A glutamate projects from a helix of the target, a NIPSNAP domain-containing protein from Paenibacillus, within reach of all three binding loops of a 126-residue nanobody. All structures and binding effects described here are computed, and none has been measured.

Target sequence: MEIKVFIEYKIISEKRDMFMQLLPDLKQNAAEHGGREYKIYEGTDQPNLIVEEFLLQDIERYQMIKAERLNPDSPFWSKHHEHIAGGADKLHIWAFKALE

Starting nanobody: EVQLQASGGGLVQAGGSLRLSCAASGRTDGILYMAWFRQAPGKEREFVTAINAYGDKTSYTDSVKGRFTISRDNAKNTVYLEMNSLKPEDTAVYYCATVGGFLLRYVRNEKNLHYWGQGTQVTVSS

Computed backbone of the complex, before any changes:
Amino acid sequence: MEIKVFIEYKIISEKRDMFMQLLPDLKQNAAEHGGREYKIYEGTDQPNLIVEEFLLQDIERYQMIKAERLNPDSPFWSKHHEHIAGGADKLHIWAFKALE
Amino acid sequence: EVQLQASGGGLVQAGGSLRLSCAASGRTDGILYMAWFRQAPGKEREFVTAINAYGDKTSYTDSVKGRFTISRDNAKNTVYLEMNSLKPEDTAVYYCATVGGFLLRYVRNEKNLHYWGQGTQVTVSS
């Protein structure tokens, strides 16, 4: 059963330009897990609030990418966490099944 | 916190076959790629092959394409390297390795790999 993943975090304002350089790798990483329809957004009412969304084919892939994104031993993901206000503790990841 | 155990090496004649295993234990969740590297005497360690966690994406260095096959058994947390048509030039210590690497190009560079198994010797006699 295909699921929708959301990833939400707020970027440290001073690191915004450096964060924007990571966007291609964020998209490519989702694709490495088989992700489809990747999109990334910034809040219109909340500057620097970031939401990523994409489709994954099953819960196993979701659990894999969630564990990867939260891994402090990953050089890339630890670097990503440094851009997040509050660090990895404020990286929120959810998955939802479509009701229709 | 990941332990990797490589095994299956040995002595074979040119044209022969071997199967290497790399068993992973410990904290293996979130590891997208497992890779094999090799180091011949007097040479730098080089990338041989990698497979993703799902078994559906692989990469091989050119010199082993068509002769080596990487596969995995997720139930056993084990990656296999089937080596056929072996040549004396394949003689090396073979290492399995991983890290929280998330892109194939990242895993091909040994400097990006954090966890390494002990090597297993493969010797191919002419």

Residues are numbered sequentially along each chain, not by an antibody scheme. The glutamate is target E32, on a helix that also presents D25, Q28, N29 and H33. The site further includes a helical stretch from R61 to E68, a loop from N71 to S74, and the helical P75, F76 and W77. Each candidate edits the nanobody and is compared with the baseline, the best design up to that point.

## Candidate 1: V99L and L103I

With V99L and L103I together in CDR3, the predicted interface is likely better than that of the starting design. V99 only grazes target D73 and P75, whereas the longer leucine rests against D73 and S74. I103 keeps the leucine's contacts with target Q28, N29 and E32 and adds D25. Binder Y106 gains a hydrogen bond to target D25, while the backbone of binder G100 loses one to S74. Closer nonpolar packing may explain the gain, but this candidate cannot apportion the credit. Both edits enter the baseline.

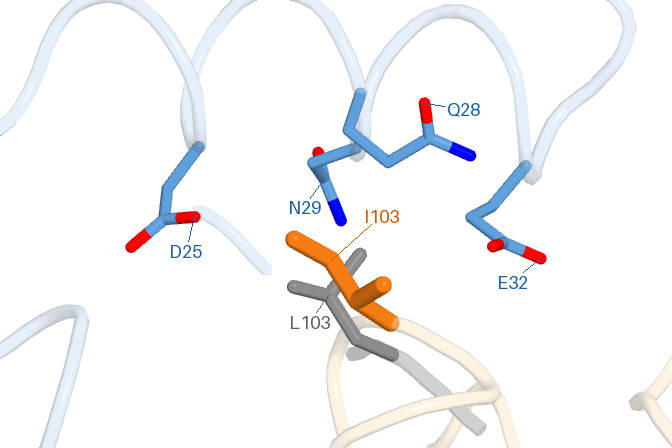
L103I is shown with target D25, Q28, N29 and E32, with the old side chain gray, the new one orange and target residues blue, as in all close-ups. Dashes in these pictures mark polar contacts in a single prediction; the text goes by what most predictions agree on, which may be fewer bonds.

## Candidate 2: K57L

Relative to the baseline, K57L in CDR2 is predicted to bind better. The lysine's salt bridge with target E32 gives way to leucine packing against the same residue. Binder Y33 now also leans on E32, and binder N52 forms a hydrogen bond to its backbone. An exposed salt bridge often yields little once the cost of shedding water is paid, so a snug fit around the glutamate may be worth more. The edit is carried forward.

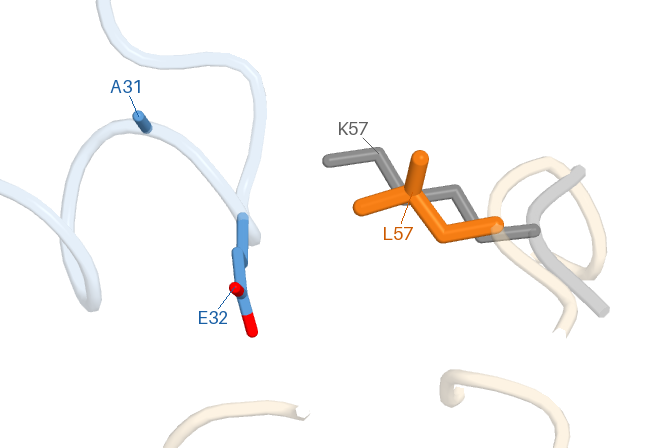
K57L is shown with target A31 and E32.

## Candidate 3: F102I

The predicted effect of F102I in CDR3 is to improve binding. Both residues lie against target D25, N29, F76 and W77 and make a backbone hydrogen bond to N29, while neighboring binder I103 loses its contact with D25. The contacts do not explain the gain, although the compact isoleucine may fit between the helices more easily than a ring. I102 joins the baseline.

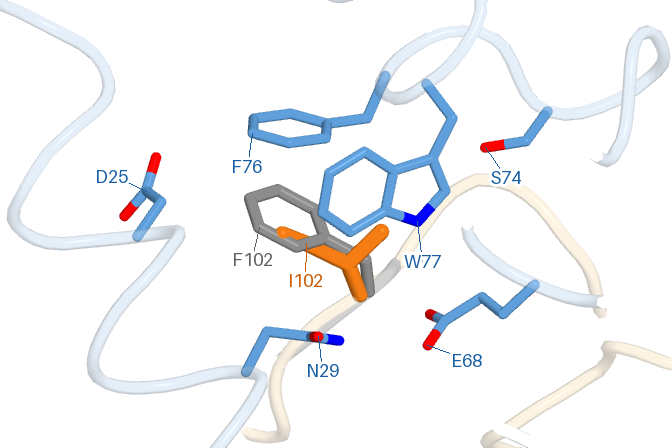
F102I is shown with target D25, N29, E68, S74, F76 and W77.

## Candidate 4: I103L

I103L, which restores the original CDR3 residue, is predicted to be affinity-reducing. Leucine touches target D25 in addition to Q28, N29 and E32, but binder Y33 no longer lies against E32. This reversal isolates position 103 and favors isoleucine in the current background, possibly because its shape better accommodates the neighbors around the glutamate. The baseline keeps I103.

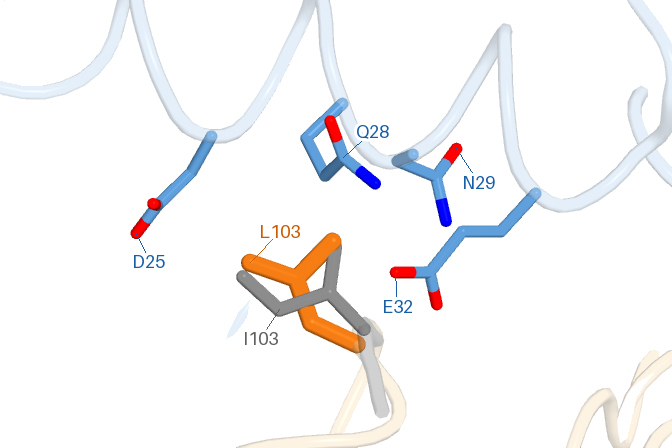
I103L is shown with target D25, Q28, N29 and E32.

## Candidate 5: I102R

The modelled interface for I102R is likely far worse than that of the baseline. Arginine retains only the contact with target F76, giving up D25, N29, W77 and the backbone hydrogen bond to N29. It forms no salt bridge with the nearby D25. A long, charged side chain appears poorly suited to this partly aromatic pocket, and I102 stays.

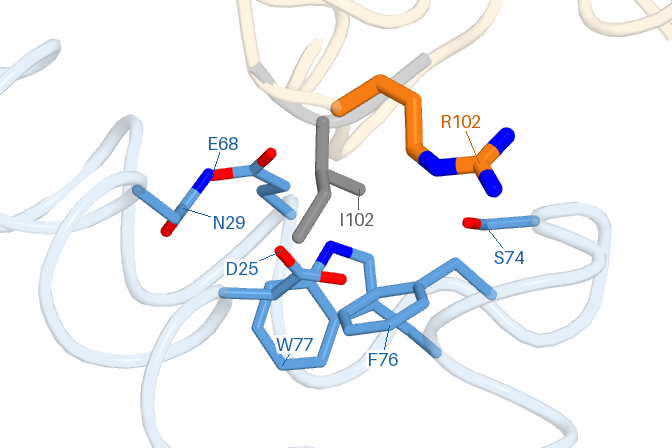
I102R is shown with target D25, N29, E68, S74, F76 and W77.

## Candidate 6: L32S

Compared with the baseline, L32S in CDR1 is expected to bind worse. Leucine rests on target H33, whereas serine forms hydrogen bonds to H33 and E68. Elsewhere, binder D29 leaves target A67, and target E32 loses both the packing of binder Y33 and the backbone hydrogen bond from binder N52. The new polar contacts apparently do not repay the lost nonpolar bulk and the loosened surroundings. The edit is dropped.

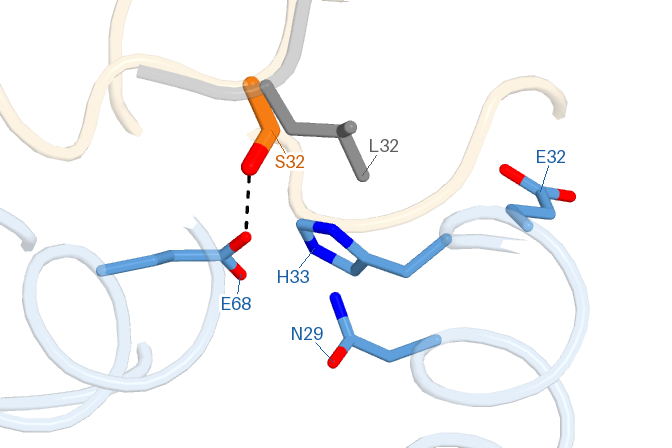
L32S is shown with target N29, E32, H33 and E68.

## Candidate 7: H114M

H114M in CDR3 does essentially nothing to predicted binding. Methionine sits against target P75 just as histidine does, and the loss of contact between binder I102 and target D25 has no evident cost. The proline seems to accept either a ring or a flexible chain as its partner. The baseline retains H114.

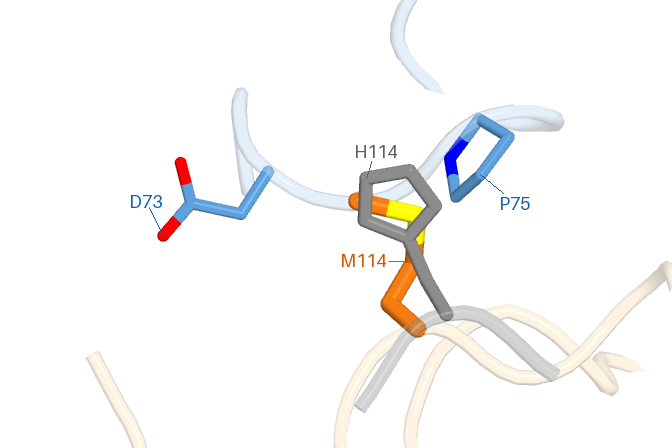
H114M is shown with target D73 and P75.

## Candidate 8: L99Y

The prediction classes L99Y in CDR3 as affinity-reducing. Leucine contacts D73 and S74 in the target loop. Tyrosine keeps D73, gives up S74, and reaches N71 with both packing and a hydrogen bond. The contacts offer no clear cause for the decline, though the large ring may be awkward to accommodate beside the loop. L99 remains.

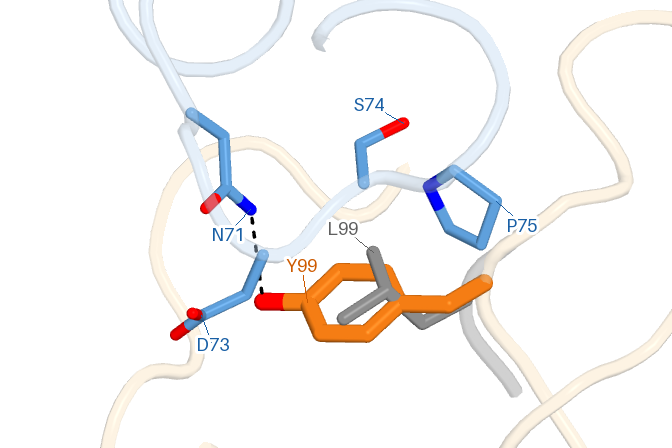
L99Y is shown with target N71, D73, S74 and P75.

## Candidate 9: D56N

With D56N in CDR2, the computed interface is likely worse than the baseline's. Aspartate forms a salt bridge with target R61, while asparagine, similar in size but neutral, makes only marginal contact. No other contact changes, which points to the negative charge as the useful feature. D56 is kept.

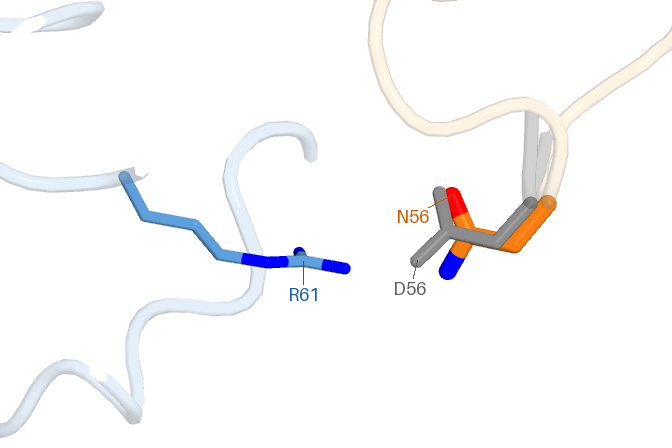
D56N is shown with target R61.

## Candidate 10: L99N

Relative to the baseline, L99N is predicted to bind about the same. Asparagine replaces leucine's packing against target D73 and S74 with hydrogen bonds to N71 and the backbone of D73. Binder Y106 gains contact with target F76, and binder Y115 a hydrogen bond to D73. Taken with L99Y, this suggests that size matters more than polarity at position 99. The baseline is unchanged.

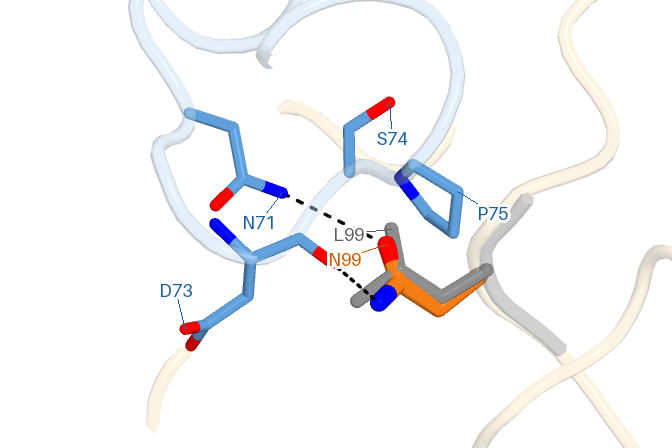
L99N is shown with target N71, D73, S74 and P75.

## Candidate 11: Y33K

The effect of Y33K in CDR1 is to reduce predicted binding sharply. Tyrosine both forms a hydrogen bond to target E32 and lies against it. Lysine could in principle pair with the glutamate, but the complex can no longer be modelled with confidence, so no new contacts can be assigned. The rigid ring and its hydroxyl probably provide support that a flexible cation cannot. Y33 stays.

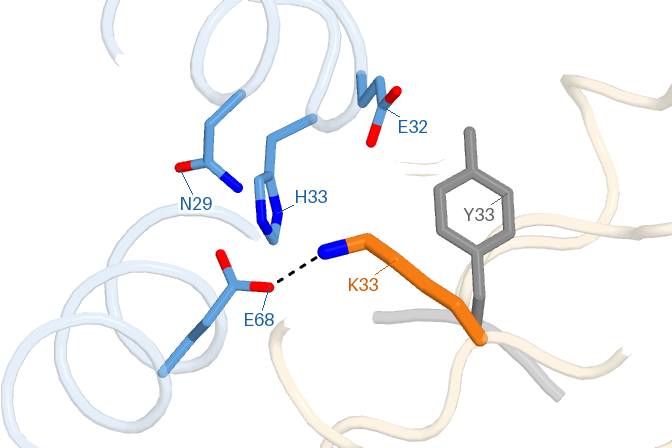
Y33K is shown with target N29, E32, H33 and E68.

## Candidate 12: L32F

L32F in CDR1 is predicted to be affinity-enhancing. Where leucine touches only target H33, phenylalanine spans E32, H33 and E68, bridging two helices. Three contacts are lost: binder D29 with target A67, binder Y33's packing against E32, and binder L99 with S74. The broader nonpolar face appears to outweigh these losses, consistent with the decline seen for the small serine. F32 enters the baseline.

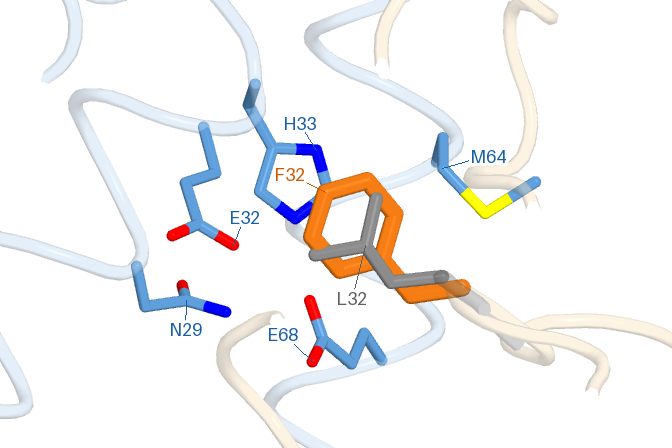
L32F is shown with target N29, E32, H33, M64 and E68.

## Candidate 13: Y54L

The predicted interface for Y54L in CDR2 is likely far worse than that of the baseline. Tyrosine lies against target H33, R61 and M64 and forms a hydrogen bond to H33. Leucine keeps R61 and M64 but loses H33 entirely. The backbone of binder G30 gains a hydrogen bond to target N71, and binder Y115 loses contact with D73. The tyrosine's reach to H33 probably matters, although ring and hydroxyl are removed together here. The edit is not retained.

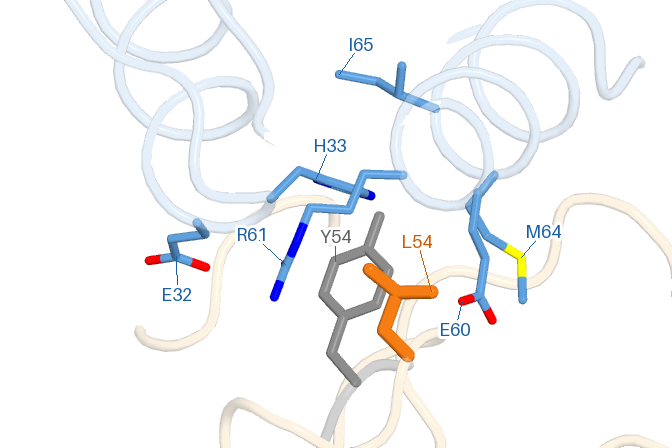
Y54L is shown with target E32, H33, E60, R61, M64 and I65.

## Candidate 14: F32Y

Against the baseline, F32Y is expected to bind far worse. Tyrosine preserves the ring's contacts with target E32, H33 and E68 and adds hydrogen bonds to the backbone of E32 and H33. Binder N52, however, loses its own bond to the E32 backbone. The hydroxyl may compete with N52 or be costly to bury, but the contacts alone do not account for so large a drop. F32 is kept.

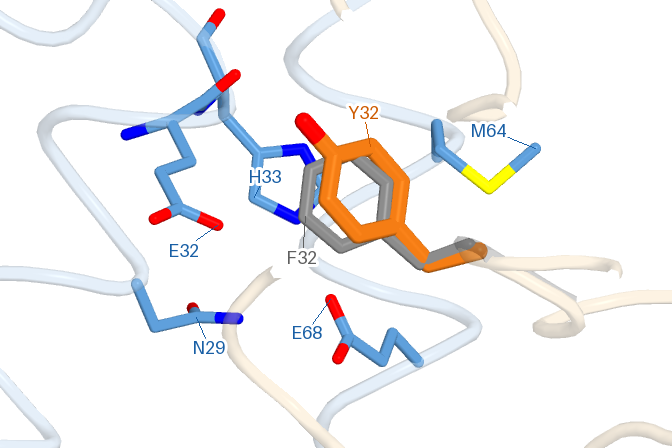
F32Y is shown with target N29, E32, H33, M64 and E68.

## Candidate 15: G30Y

The computed effect of G30Y in CDR1 is to reduce binding. Glycine only brushes target M64, A67, E68 and N71, while tyrosine settles against A67 and N71. Meanwhile binder R27 loses its contact with target P72 and its salt bridge with D73, and binder Y115 also leaves D73. The added bulk, or the loss of glycine's flexibility, probably shifts these residues off the target loop. G30 remains.

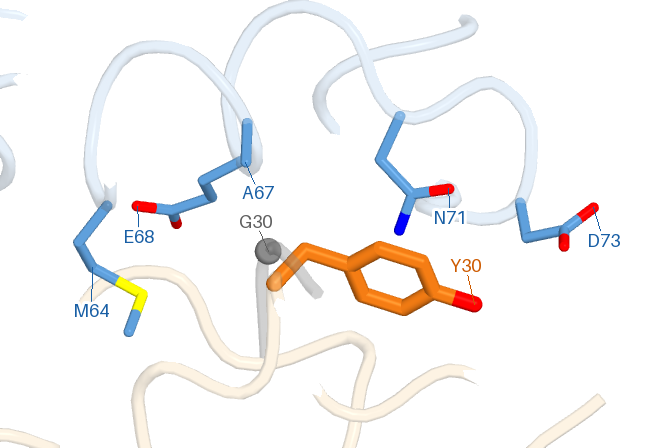
G30Y is shown with target M64, A67, E68, N71 and D73.

## Candidate 16: I102L

I102L in CDR3 is modelled as affinity-reducing. Leucine reproduces the contacts with target D25, N29, F76 and W77 and the backbone hydrogen bond to N29, so these leave the difference unexplained. Isoleucine also outperforms phenylalanine and arginine here, which suggests that its branch next to the backbone suits the pocket or steadies the loop. The baseline keeps I102.

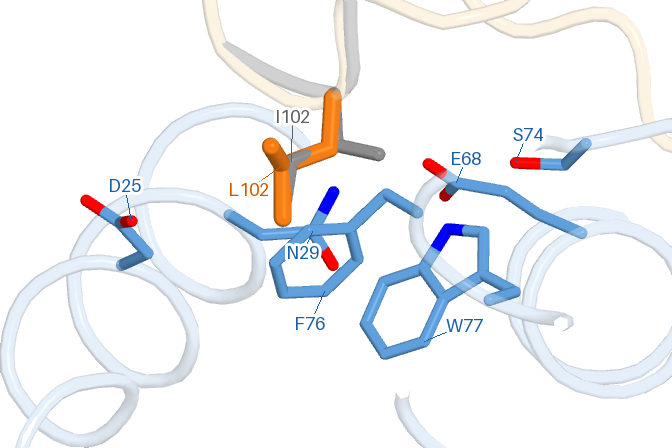
I102L is shown with target D25, N29, E68, S74, F76 and W77.

## Candidate 17: N52P and Y54F

With N52P and Y54F together in CDR2, the predicted interface is likely far worse than the baseline's. In the baseline, N52 forms a hydrogen bond to the backbone of target E32, and Y54 forms one to H33. No reliable binding arrangement emerges for the edited nanobody. Both edits remove a side-chain hydrogen-bonding group, and proline may also distort the loop, but neither can be singled out as the cause. Both are discarded.

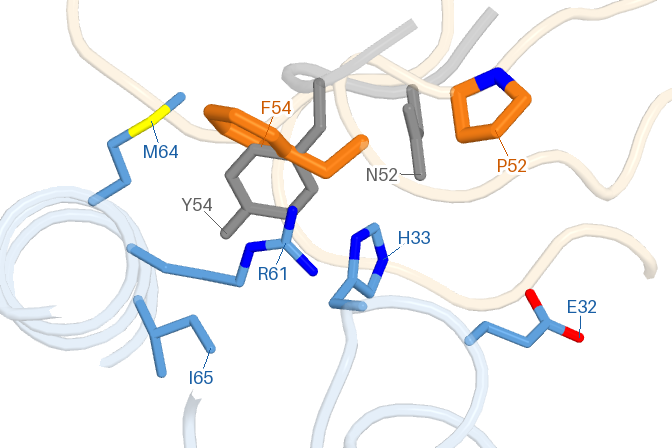
Y54F and N52P are shown with target E32, H33, R61, M64 and I65.

## Candidate 18: F32E

Relative to the baseline, F32E in CDR1 is predicted to bind far worse. The new glutamate loses the ring's contacts with target E32 and H33 and touches only E68, placing two negative charges close together. Binder N52 again loses its hydrogen bond to the target backbone. Repulsion and lost packing probably both contribute, and F32 stays.

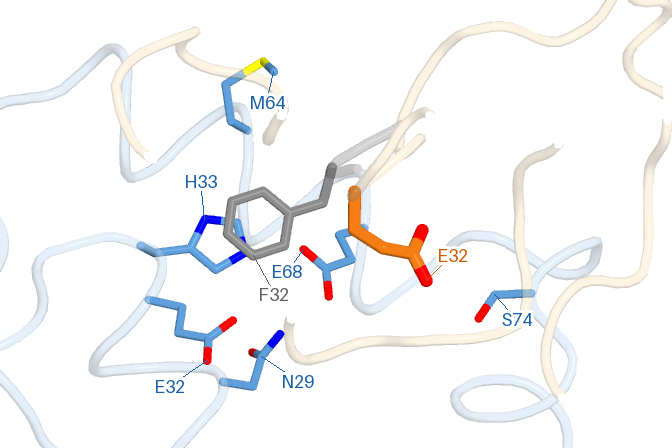
F32E is shown with target N29, E32, H33, M64, E68 and S74.

## Final design

The best design overall is candidate 12, which carries L32F, K57L, V99L, F102I and L103I. It is predicted to bind far better than the starting nanobody, and its interface is modelled with confidence.

Final sequence: EVQLQASGGGLVQAGGSLRLSCAASGRTDGIFYMAWFRQAPGKEREFVTAINAYGDLTSYTDSVKGRFTISRDNAKNTVYLEMNSLKPEDTAVYYCATLGGIILRYVRNEKNLHYWGQGTQVTVSS

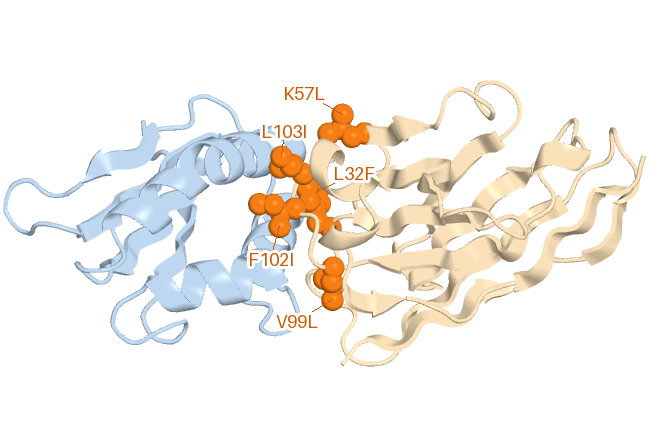
The whole final complex is shown with the target pale blue, the binder pale orange and the side chains that differ from the start as orange spheres.

## What the target wants from a binder

The predictions favor surrounding target E32 and H33 with uncharged side chains. Binder F32, L57 and I103 supply nonpolar packing, while Y33, N52 and Y54 supply hydrogen bonds, with Y54 also covering target R61 and M64. Binder position 32 does best with a plain aromatic ring, and serine, tyrosine and glutamate are all disfavored there. Although target E32 is acidic, lysine is the poorer choice at both binder positions 33 and 57.

In CDR3, the predictions favor isoleucine at 102, against target D25, N29, F76 and W77, and again at 103. Even leucine is worse at either position, and arginine at 102 is far worse. Charge is favored at binder D56, opposite target R61. The final model also pairs binder R27 with target D73 and binder R105 with D25, though neither arginine is tested directly.

Binder position 99 tolerates leucine or asparagine, and 114 histidine or methionine, but a bulky tyrosine is disfavored at both 99 and 30, beside the target loop. Overall, the predictions favor close-fitting side chains that preserve the hydrogen bonds around target E32 and H33, and they disfavor new contacts gained at the expense of those bonds.